Q: How does a small helical protein grip a site that mixes alanines and a leucine with histidines, asparagines and acidic side chains? The site spans strands, loops and a little helix on bacterial 6-carboxy-5,6,7,8-tetrahydropterin synthase.

The target sequence is: MPGIYDICVQDHFAAAHSLRGYDGNCSNLHGHNWVIEAHIRCTKLNQLGMGIDFRDVKGVVKDVLSKLDHTNLNEVAEFGSINPTAENLAKFLYSELSRRLNTEFIKVQKIMVFESPGCGSSYQEI

The starting minibinder, of 83 residues, is: GLSEKEYLRRLNEAEKEIAEDPNVVVEAMVLILKYVKEGRDLEEIASSKELIEEFLEKYGVEVEDEEEFVKRLQKLLKRVVNQ

The two are predicted to dock like this:
């Protein structure tokens, strides 16, 4: 059976959100230090034994997160009609990072989004 | 006053300079997003520990050492308004 390599890149951003239609304090605008994990599958290594350079992945991740960082997520276009939950953030980041990182040998496998330590959601596609 | 976008840009720069506690940064961001949108004067808020304390109480922000948290939050907000 051929081997598969998975790598993980972690980053963070600060953003506020509110949950439309929620009955409770989370319907008020509040902020989090969001932590994300990008899990990327590589089926081939380069001559240095790397599937992809962590610096390149972190650069792409940081660029995508820069559009969310220090914002009200409810005012981000993708969350105009859906709540910016950890689940929906994970799906959004999965789509954006896949578009920028996927190649024949590299696939974004899963995005984890933690709203706070110990409270996270993930999105993946089979 | 400045636009919300400009205050948030300044917050991002100030946190790099101070290397402040992420929890203090988050509350500064929320304060800007709420109060600038409501037309409140951020310079007035940054100059008053009492107004900062009222923000924390109103929005149920619980911190271990409130006096120290308010000091740090005020310092960060002052950098934002005085850039």
């Amino acid at each position: 059976m051929p081997g598969i390599y998975d790598i993980c890149v972690q980053d963070h951003f600060a953003a506020a959100h509110s949950l439309r239609g929620y009955d409770g304090n989370c319907s008020n605008l509040h902020g989090h230090n969001w932590v994300i994990e990008a899990h990327i599958r590589c089926t081939k290594l380069n001559q240095l034994g790397m599937g992809i350079d962590f610096r390149d992945v972190k650069g792409v991740v940081k660029d995508v997160l820069s559009k969310l960082d220090h914002t009200n997520l409810n005012e981000v276009a993708e969350f105009g009609s859906i709540n910016p939950t950890a689940e929906n953030l994970a799906k959004f980041l999965y789509s954006e990072l896949s578009r920028r990182l996927n190649t024949e040998f590299i696939k974004v496998q899963k995005i984890m989004v933690f709203e706070s330590p110990g409270c996270g959601s993930s999105y993946q596609e089979i | 006053g400045l636009s919300e976008k400009e205050y948030l840009r300044r917050l991002n720069e100030a946190e790099k300079e101070i290397a402040e506690d992420p929890n203090v940064v988050v509350e500064a961001m929320v304060l800007i997003l709420k109060y600038v949108k409501e037309g409140r004067d951020l310079e007035e808020i940054a100059s008053s520990k009492e107004l900062i304390e009222e923000f924390l109480e109103k929005y149920g922000v619980e911190v271990e050492d409130e006096e120290e948290f308010v000091k740090r939050l005020q310092k960060l907000l002052k950098r934002v308004v005085n850039q």

A: It has to cover nonpolar surface without leaving polar groups buried and unpaired. The starting design approaches with its first two helices. Each variant is compared with the reference, meaning the best design so far, and every replacement is in the binder. All structures and outcomes here are model predictions, not experimental results.

Q: Does p.Glu15Gln + p.Asn23Leu improve binding, or is it a liability?

A: It's a predicted liability, so the starting design stays. In helix 1, Gln15 keeps the hydrogen bond that glutamate makes to target His70. In helix 2, Asn23 grazes target Asn33, whereas leucine finds no lasting partner. Either the lost charge or an exposed leucine could be responsible.

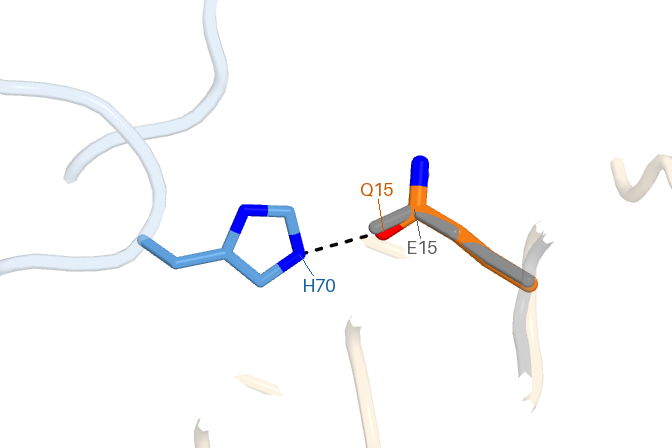
The p.Glu15Gln site beside target His70, with the old side chain gray, the new one orange and the target blue. Throughout, dashed lines are the polar contacts of just the one model drawn; a bond that most other predictions lack is treated as absent in the text.

Q: Does the p.Asn12Lys variant outperform the reference at binding?

A: Yes, it is predicted to outperform, and it becomes the reference. Asn12 in helix 1 only brushes target His70, while lysine packs against it. The longer side chain probably covers more of the ring. The gain comes even though binder Leu33 loses its packing on target Leu29.

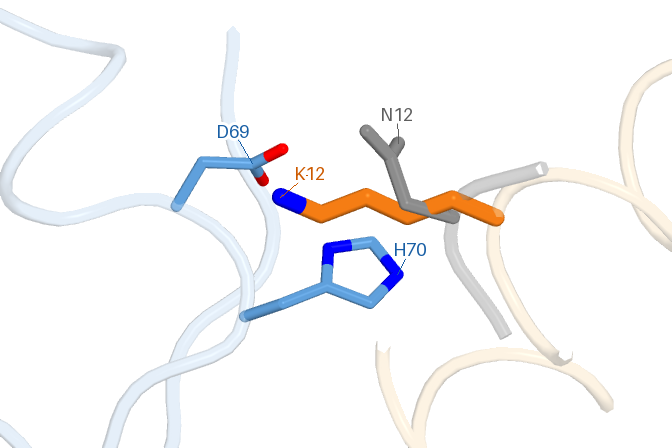
The p.Asn12Lys site with target Asp69 and His70.

Q: Real talk, is p.Leu8His + p.Val26Ser bad news for binding?

A: Yes, predicted binding suffers badly. In the reference, Leu8 in helix 1 skims target His70, and Val26 in helix 2 rests on target Gly31, His32 and Asn33. The variant cannot be placed reliably on the target, so its contacts are unknown. Losing valine's nonpolar cover of that strand is a plausible cause, but the histidine may contribute.

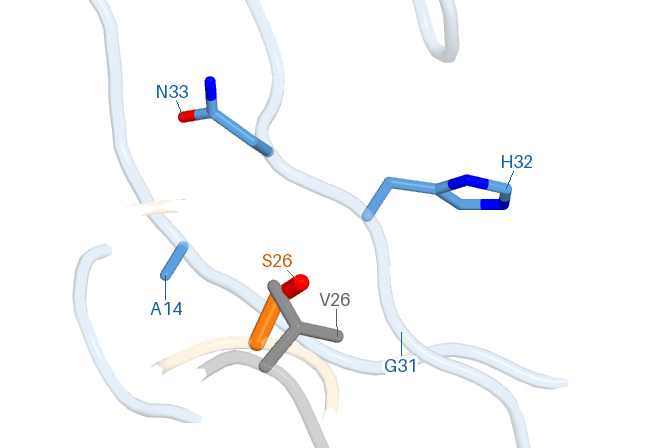
The p.Val26Ser site with target Ala14, Gly31, His32 and Asn33.

Q: Will the target be bound less tightly after p.Leu33Val?

A: Yes, less tightly, by prediction. Leu33 in helix 2 lies against target Asn72, and valine touches both that residue and target Leu29. Elsewhere, binder Leu8 gains packing on target Thr71, and binder Lys12 forms a salt bridge with target Asp69. Target Glu75 loses both its like-charged neighbour, binder Glu4, and its salt bridge with binder Lys37. The shorter, beta-branched residue may reseat the helices at a cost that the new contacts don't repay.

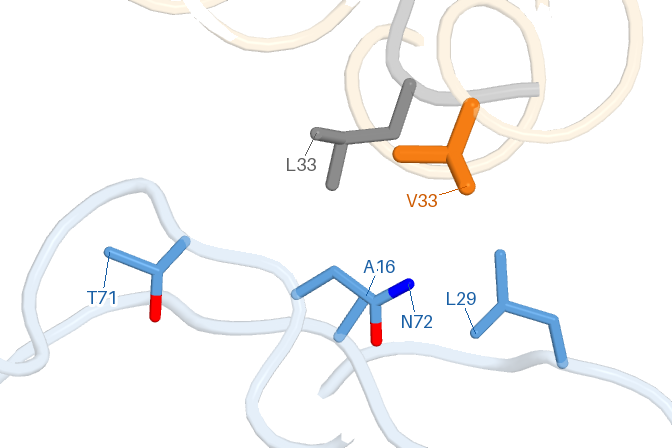
The p.Leu33Val site with target Ala16, Leu29, Thr71 and Asn72.

Q: Does p.Ala19Gly improve binding, or is it a liability?

A: Neither; it's predicted to be neutral, and it isn't kept. This binder loop position has no steady contact with the target as either residue, so its methyl group seems dispensable.

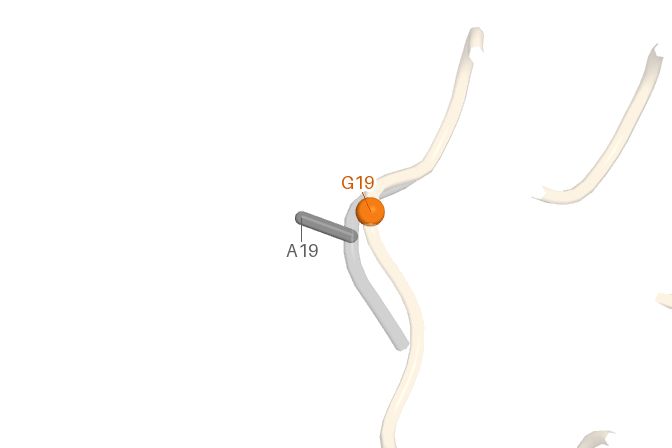
The p.Ala19Gly site, with no target residue near enough to draw.

Q: Does the p.Met29His variant outperform the reference?

A: No, it underperforms by a wide margin in the predictions. Met29 in helix 2 lies across target Ala14, Ala15, Ala16 and His70. With histidine, no dependable bound arrangement emerges. A rigid, polar ring probably fits this alanine patch much less well than a flexible, nonpolar chain.

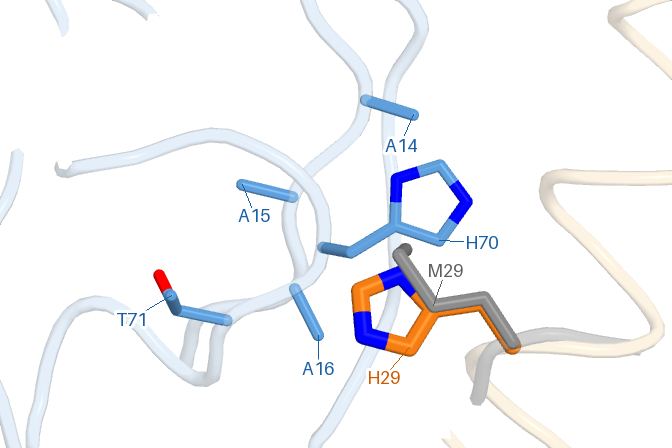
The p.Met29His site with target Ala14, Ala15, Ala16, His70 and Thr71.

Q: Is p.Met29Leu + p.Lys71Glu bad news for binding?

A: No, the predicted news is neutral, and the reference stays. Leucine keeps target Ala14, Ala15 and His70 but loses Ala16, while binder Leu33 regains target Leu29. Binder position 71, in helix 5, has no steady target contact with either charge. Leucine appears to preserve enough nonpolar packing.

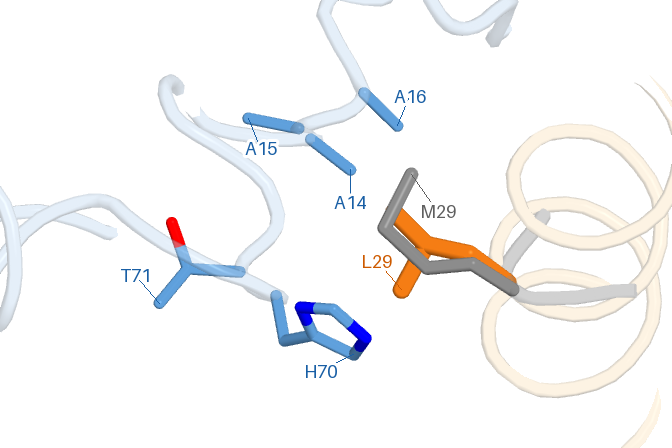
The p.Met29Leu site with target Ala14, Ala15, Ala16, His70 and Thr71.

Q: Will the target be bound less tightly after p.Val30Leu?

A: Yes, a looser hold is expected. Val30 in helix 2 sits against target His30, and leucine reaches target Leu29 as well. The contacts don't explain the decline, though the extra bulk may be awkward here.

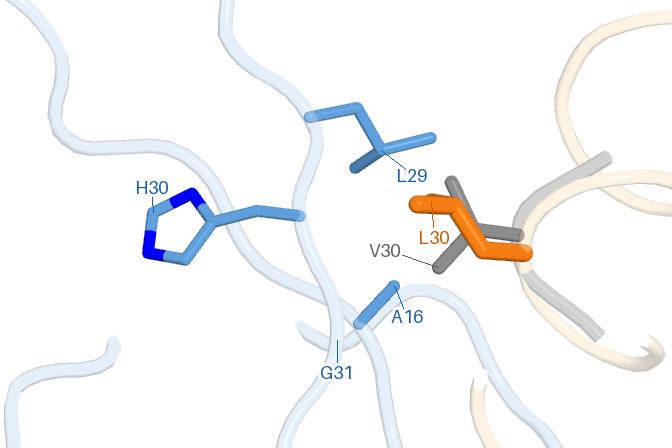
The p.Val30Leu site with target Ala16, Leu29, His30 and Gly31.

Q: Is p.Asn23Glu an improvement or a liability?

A: Neither; computed binding is about the same, so Asn23 stays. Both side chains merely graze target Asn33 from helix 2, which suggests an edge position that can accommodate a negative charge.

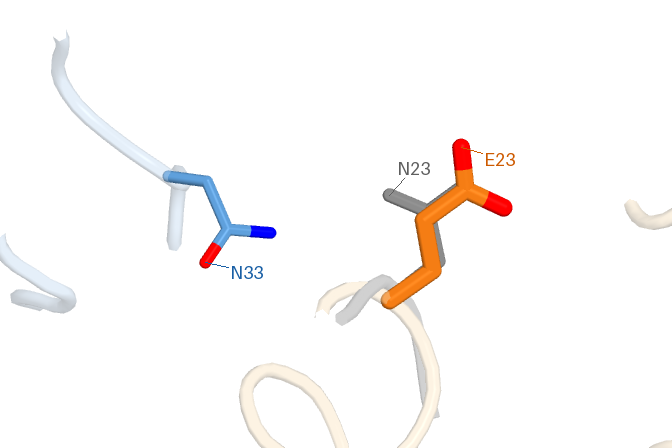
The p.Asn23Glu site with target Asn33.

Q: Does p.Met29Leu on its own outperform the reference?

A: No, they are predicted to perform alike, and methionine stays. Again leucine holds target Ala14, Ala15 and His70 without Ala16, and binder Leu33 picks up target Leu29. With no second replacement involved, leucine itself looks like an adequate substitute on this patch.

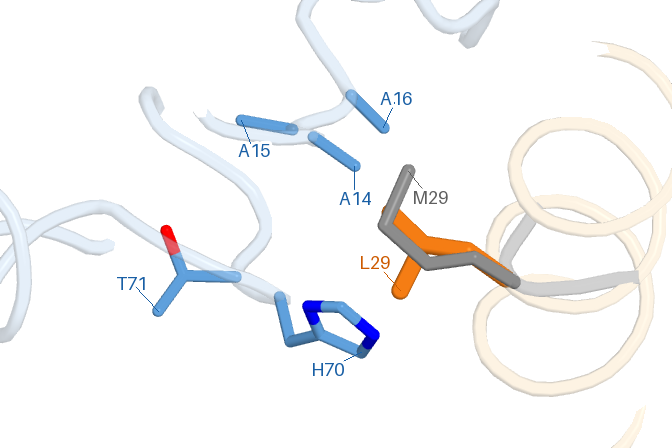
The p.Met29Leu site among target Ala14, Ala15, Ala16, His70 and Thr71.

Q: Real talk, is p.Glu15Arg bad news for binding?

A: Yes, modelled binding suffers. Binder Glu15 hydrogen-bonds to target His70, whereas arginine makes only glancing contact with target His12, Ala14, Asn33 and His70. Those touches apparently can't replace a directed bond. The earlier glutamine variant keeps the bond and also falls behind, so the negative charge may matter too, although its second replacement clouds that comparison.

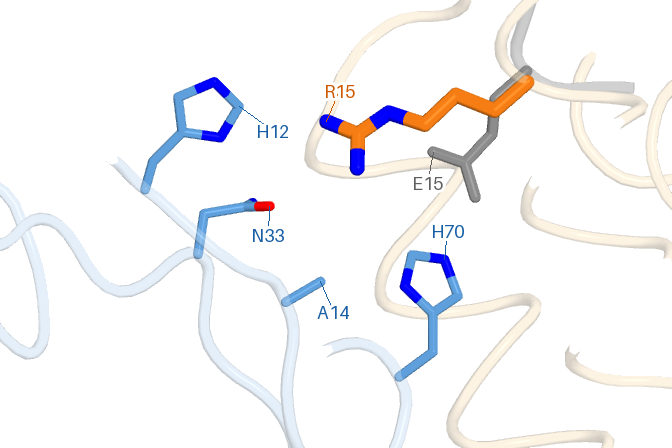
The p.Glu15Arg site with target His12, Ala14, Asn33 and His70.

Q: Will the target be held less tightly after p.Met29Asp?

A: Yes, less tightly in the model. Aspartate packs against target His70 and hydrogen-bonds to it, but gives up methionine's contacts with the alanines. Binder Val26 also loses target Asn33, and binder Glu15 comes near the like charge of target Asp69. A new hydrogen bond seems poor compensation for uncovering the nonpolar patch.

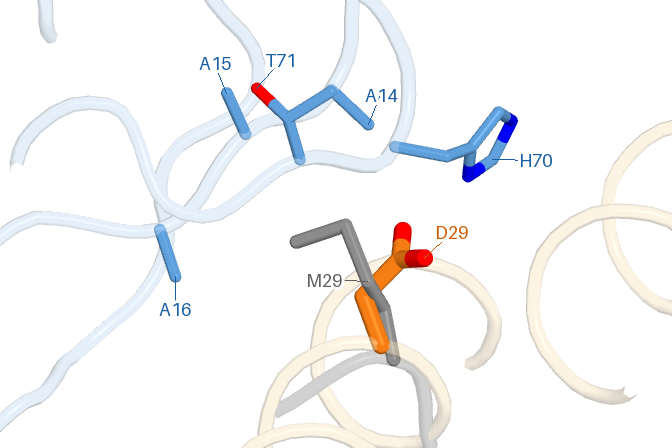
The p.Met29Asp site with target Ala14, Ala15, Ala16, His70 and Thr71.

Q: Does p.Lys37Leu improve binding, or is it a liability?

A: It's a liability, according to the prediction. Lys37 in helix 2 forms a salt bridge with target Glu75, while leucine has no stable partner. Binder Lys34 gains a hydrogen bond to the backbone of target Leu29, but that apparently doesn't make up for the missing charge pair.

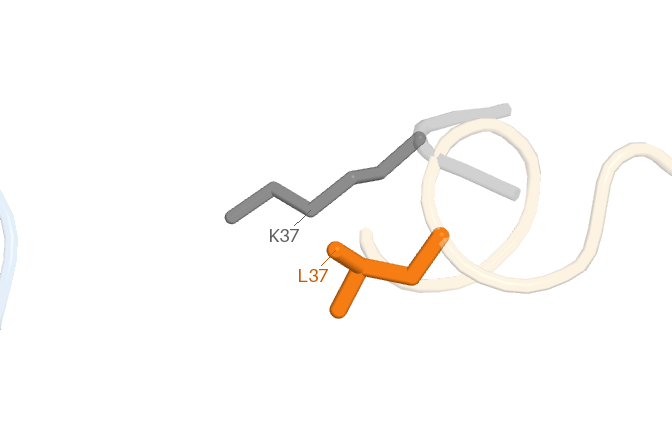
The p.Lys37Leu site with the old binder overlaid on the new pose and no target residue near enough to draw.

Q: Does the p.Leu8Tyr + p.Lys34Arg variant outperform the reference?

A: No, it is predicted to underperform severely. Tyrosine turns binder Leu8's faint touch on target His70 into packing. In helix 2, Arg34 trades lysine's packing on target Leu29 for a hydrogen bond to that residue's backbone. Binder Leu33 also regains target Leu29, but the salt bridge from binder Lys37 to target Glu75 disappears. That loss may contribute, though the contacts don't account for so large a drop, and neither replacement can be singled out.

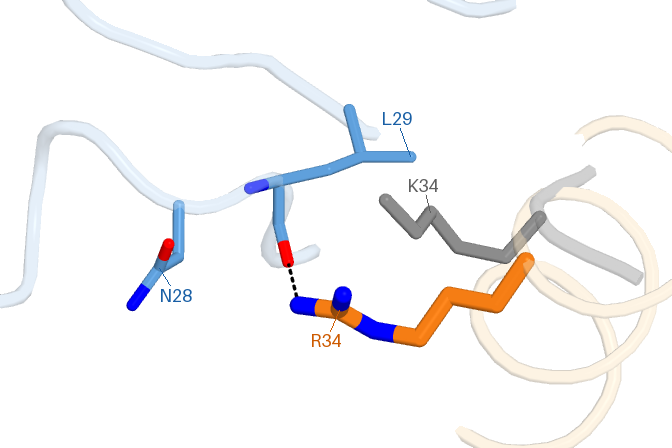
The p.Lys34Arg site with target Asn28 and Leu29.

Q: Is p.Val25Asn + p.Leu51Lys bad news for binding?

A: No, good news: predicted binding rises, and this variant becomes the reference. Val25 in helix 2 only skims target His70, and asparagine has no steady target contact. Binder position 51, in helix 4, has none before or after. Binder Leu33 does gain packing on target Thr71. Making these nonpolar side chains polar may help the binder settle differently, but the effect looks indirect and can't be assigned to either one.

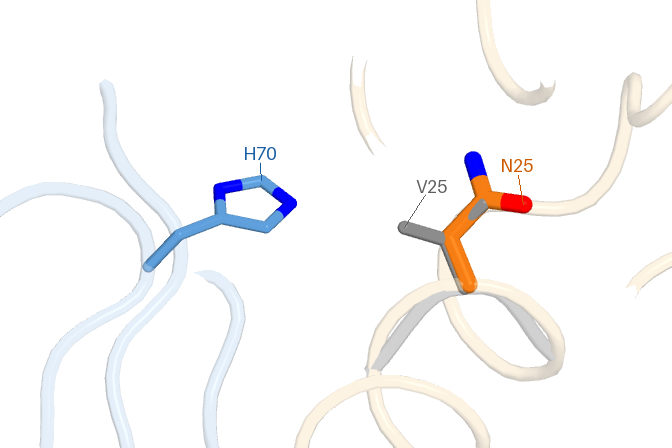
The p.Val25Asn site with target His70.

Q: Will the target be bound less tightly after p.Met29Leu + p.Lys49Glu?

A: No, about equally tightly by prediction, so the reference stands. Leucine again keeps target Ala14, Ala15 and His70 and loses Ala16, while position 49 in helix 4 has no lasting target contact either way. Binder Leu33 and Lys34 gain packing on target Leu29. In exchange, binder Val26 loses target Asn33, binder Leu33 loses target Thr71, and binder Lys37 loses its bridge to target Glu75. These shifts may roughly cancel.

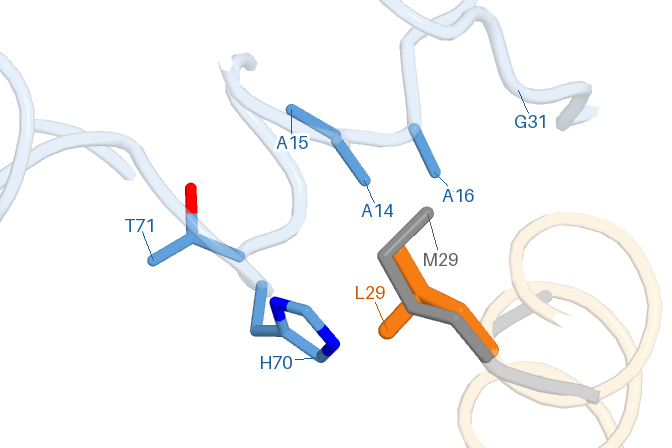
The p.Met29Leu site with target Ala14, Ala15, Ala16, Gly31, His70 and Thr71.

Q: Which design is best overall?

A: The one carrying p.Asn12Lys + p.Val25Asn + p.Leu51Lys. It is predicted to bind far better than the start, and its interface is modelled with confidence.

Its sequence is: GLSEKEYLRRLKEAEKEIAEDPNVNVEAMVLILKYVKEGRDLEEIASSKEKIEEFLEKYGVEVEDEEEFVKRLQKLLKRVVNQ

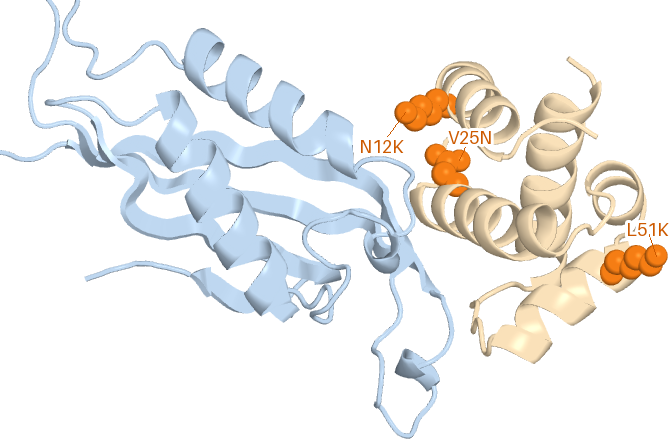
The whole final complex, with the target pale blue, the binder pale orange and the side chains that differ from the start as orange spheres.

Q: So what does this target want from a binder?

A: The predictions favor surrounding target His70. From helix 1, binder Leu11 and Lys12 pack against it and Glu15 supplies a hydrogen bond. Lysine does better than asparagine at position 12, and glutamate better than arginine at 15.

Along helix 2, they favor nonpolar side chains of the proper size. That means methionine or leucine at binder position 29 over the target's alanine strand, Val30 on target His30, and Leu33 on target Thr71 and Asn72. Binder Val26 covers target Gly31 and Asn33, though its contribution is never isolated. Around this core, binder Pro22 makes a backbone hydrogen bond to target Asn33, binder Lys37 pairs with target Glu75, and Tyr59 from helix 4 rests on target Asn28. Polar residues at binder positions 25 and 51 are favored as a pair.

The predictions disfavor histidine or aspartate at binder position 29, enlarging Val30 to leucine, shortening Leu33 to valine, and putting leucine in place of Lys37. Variants that lose the bridge to target Glu75 usually fare worse, though not always. Extra contacts alone are a poor guide, since several variants gain them and are still predicted to bind more weakly.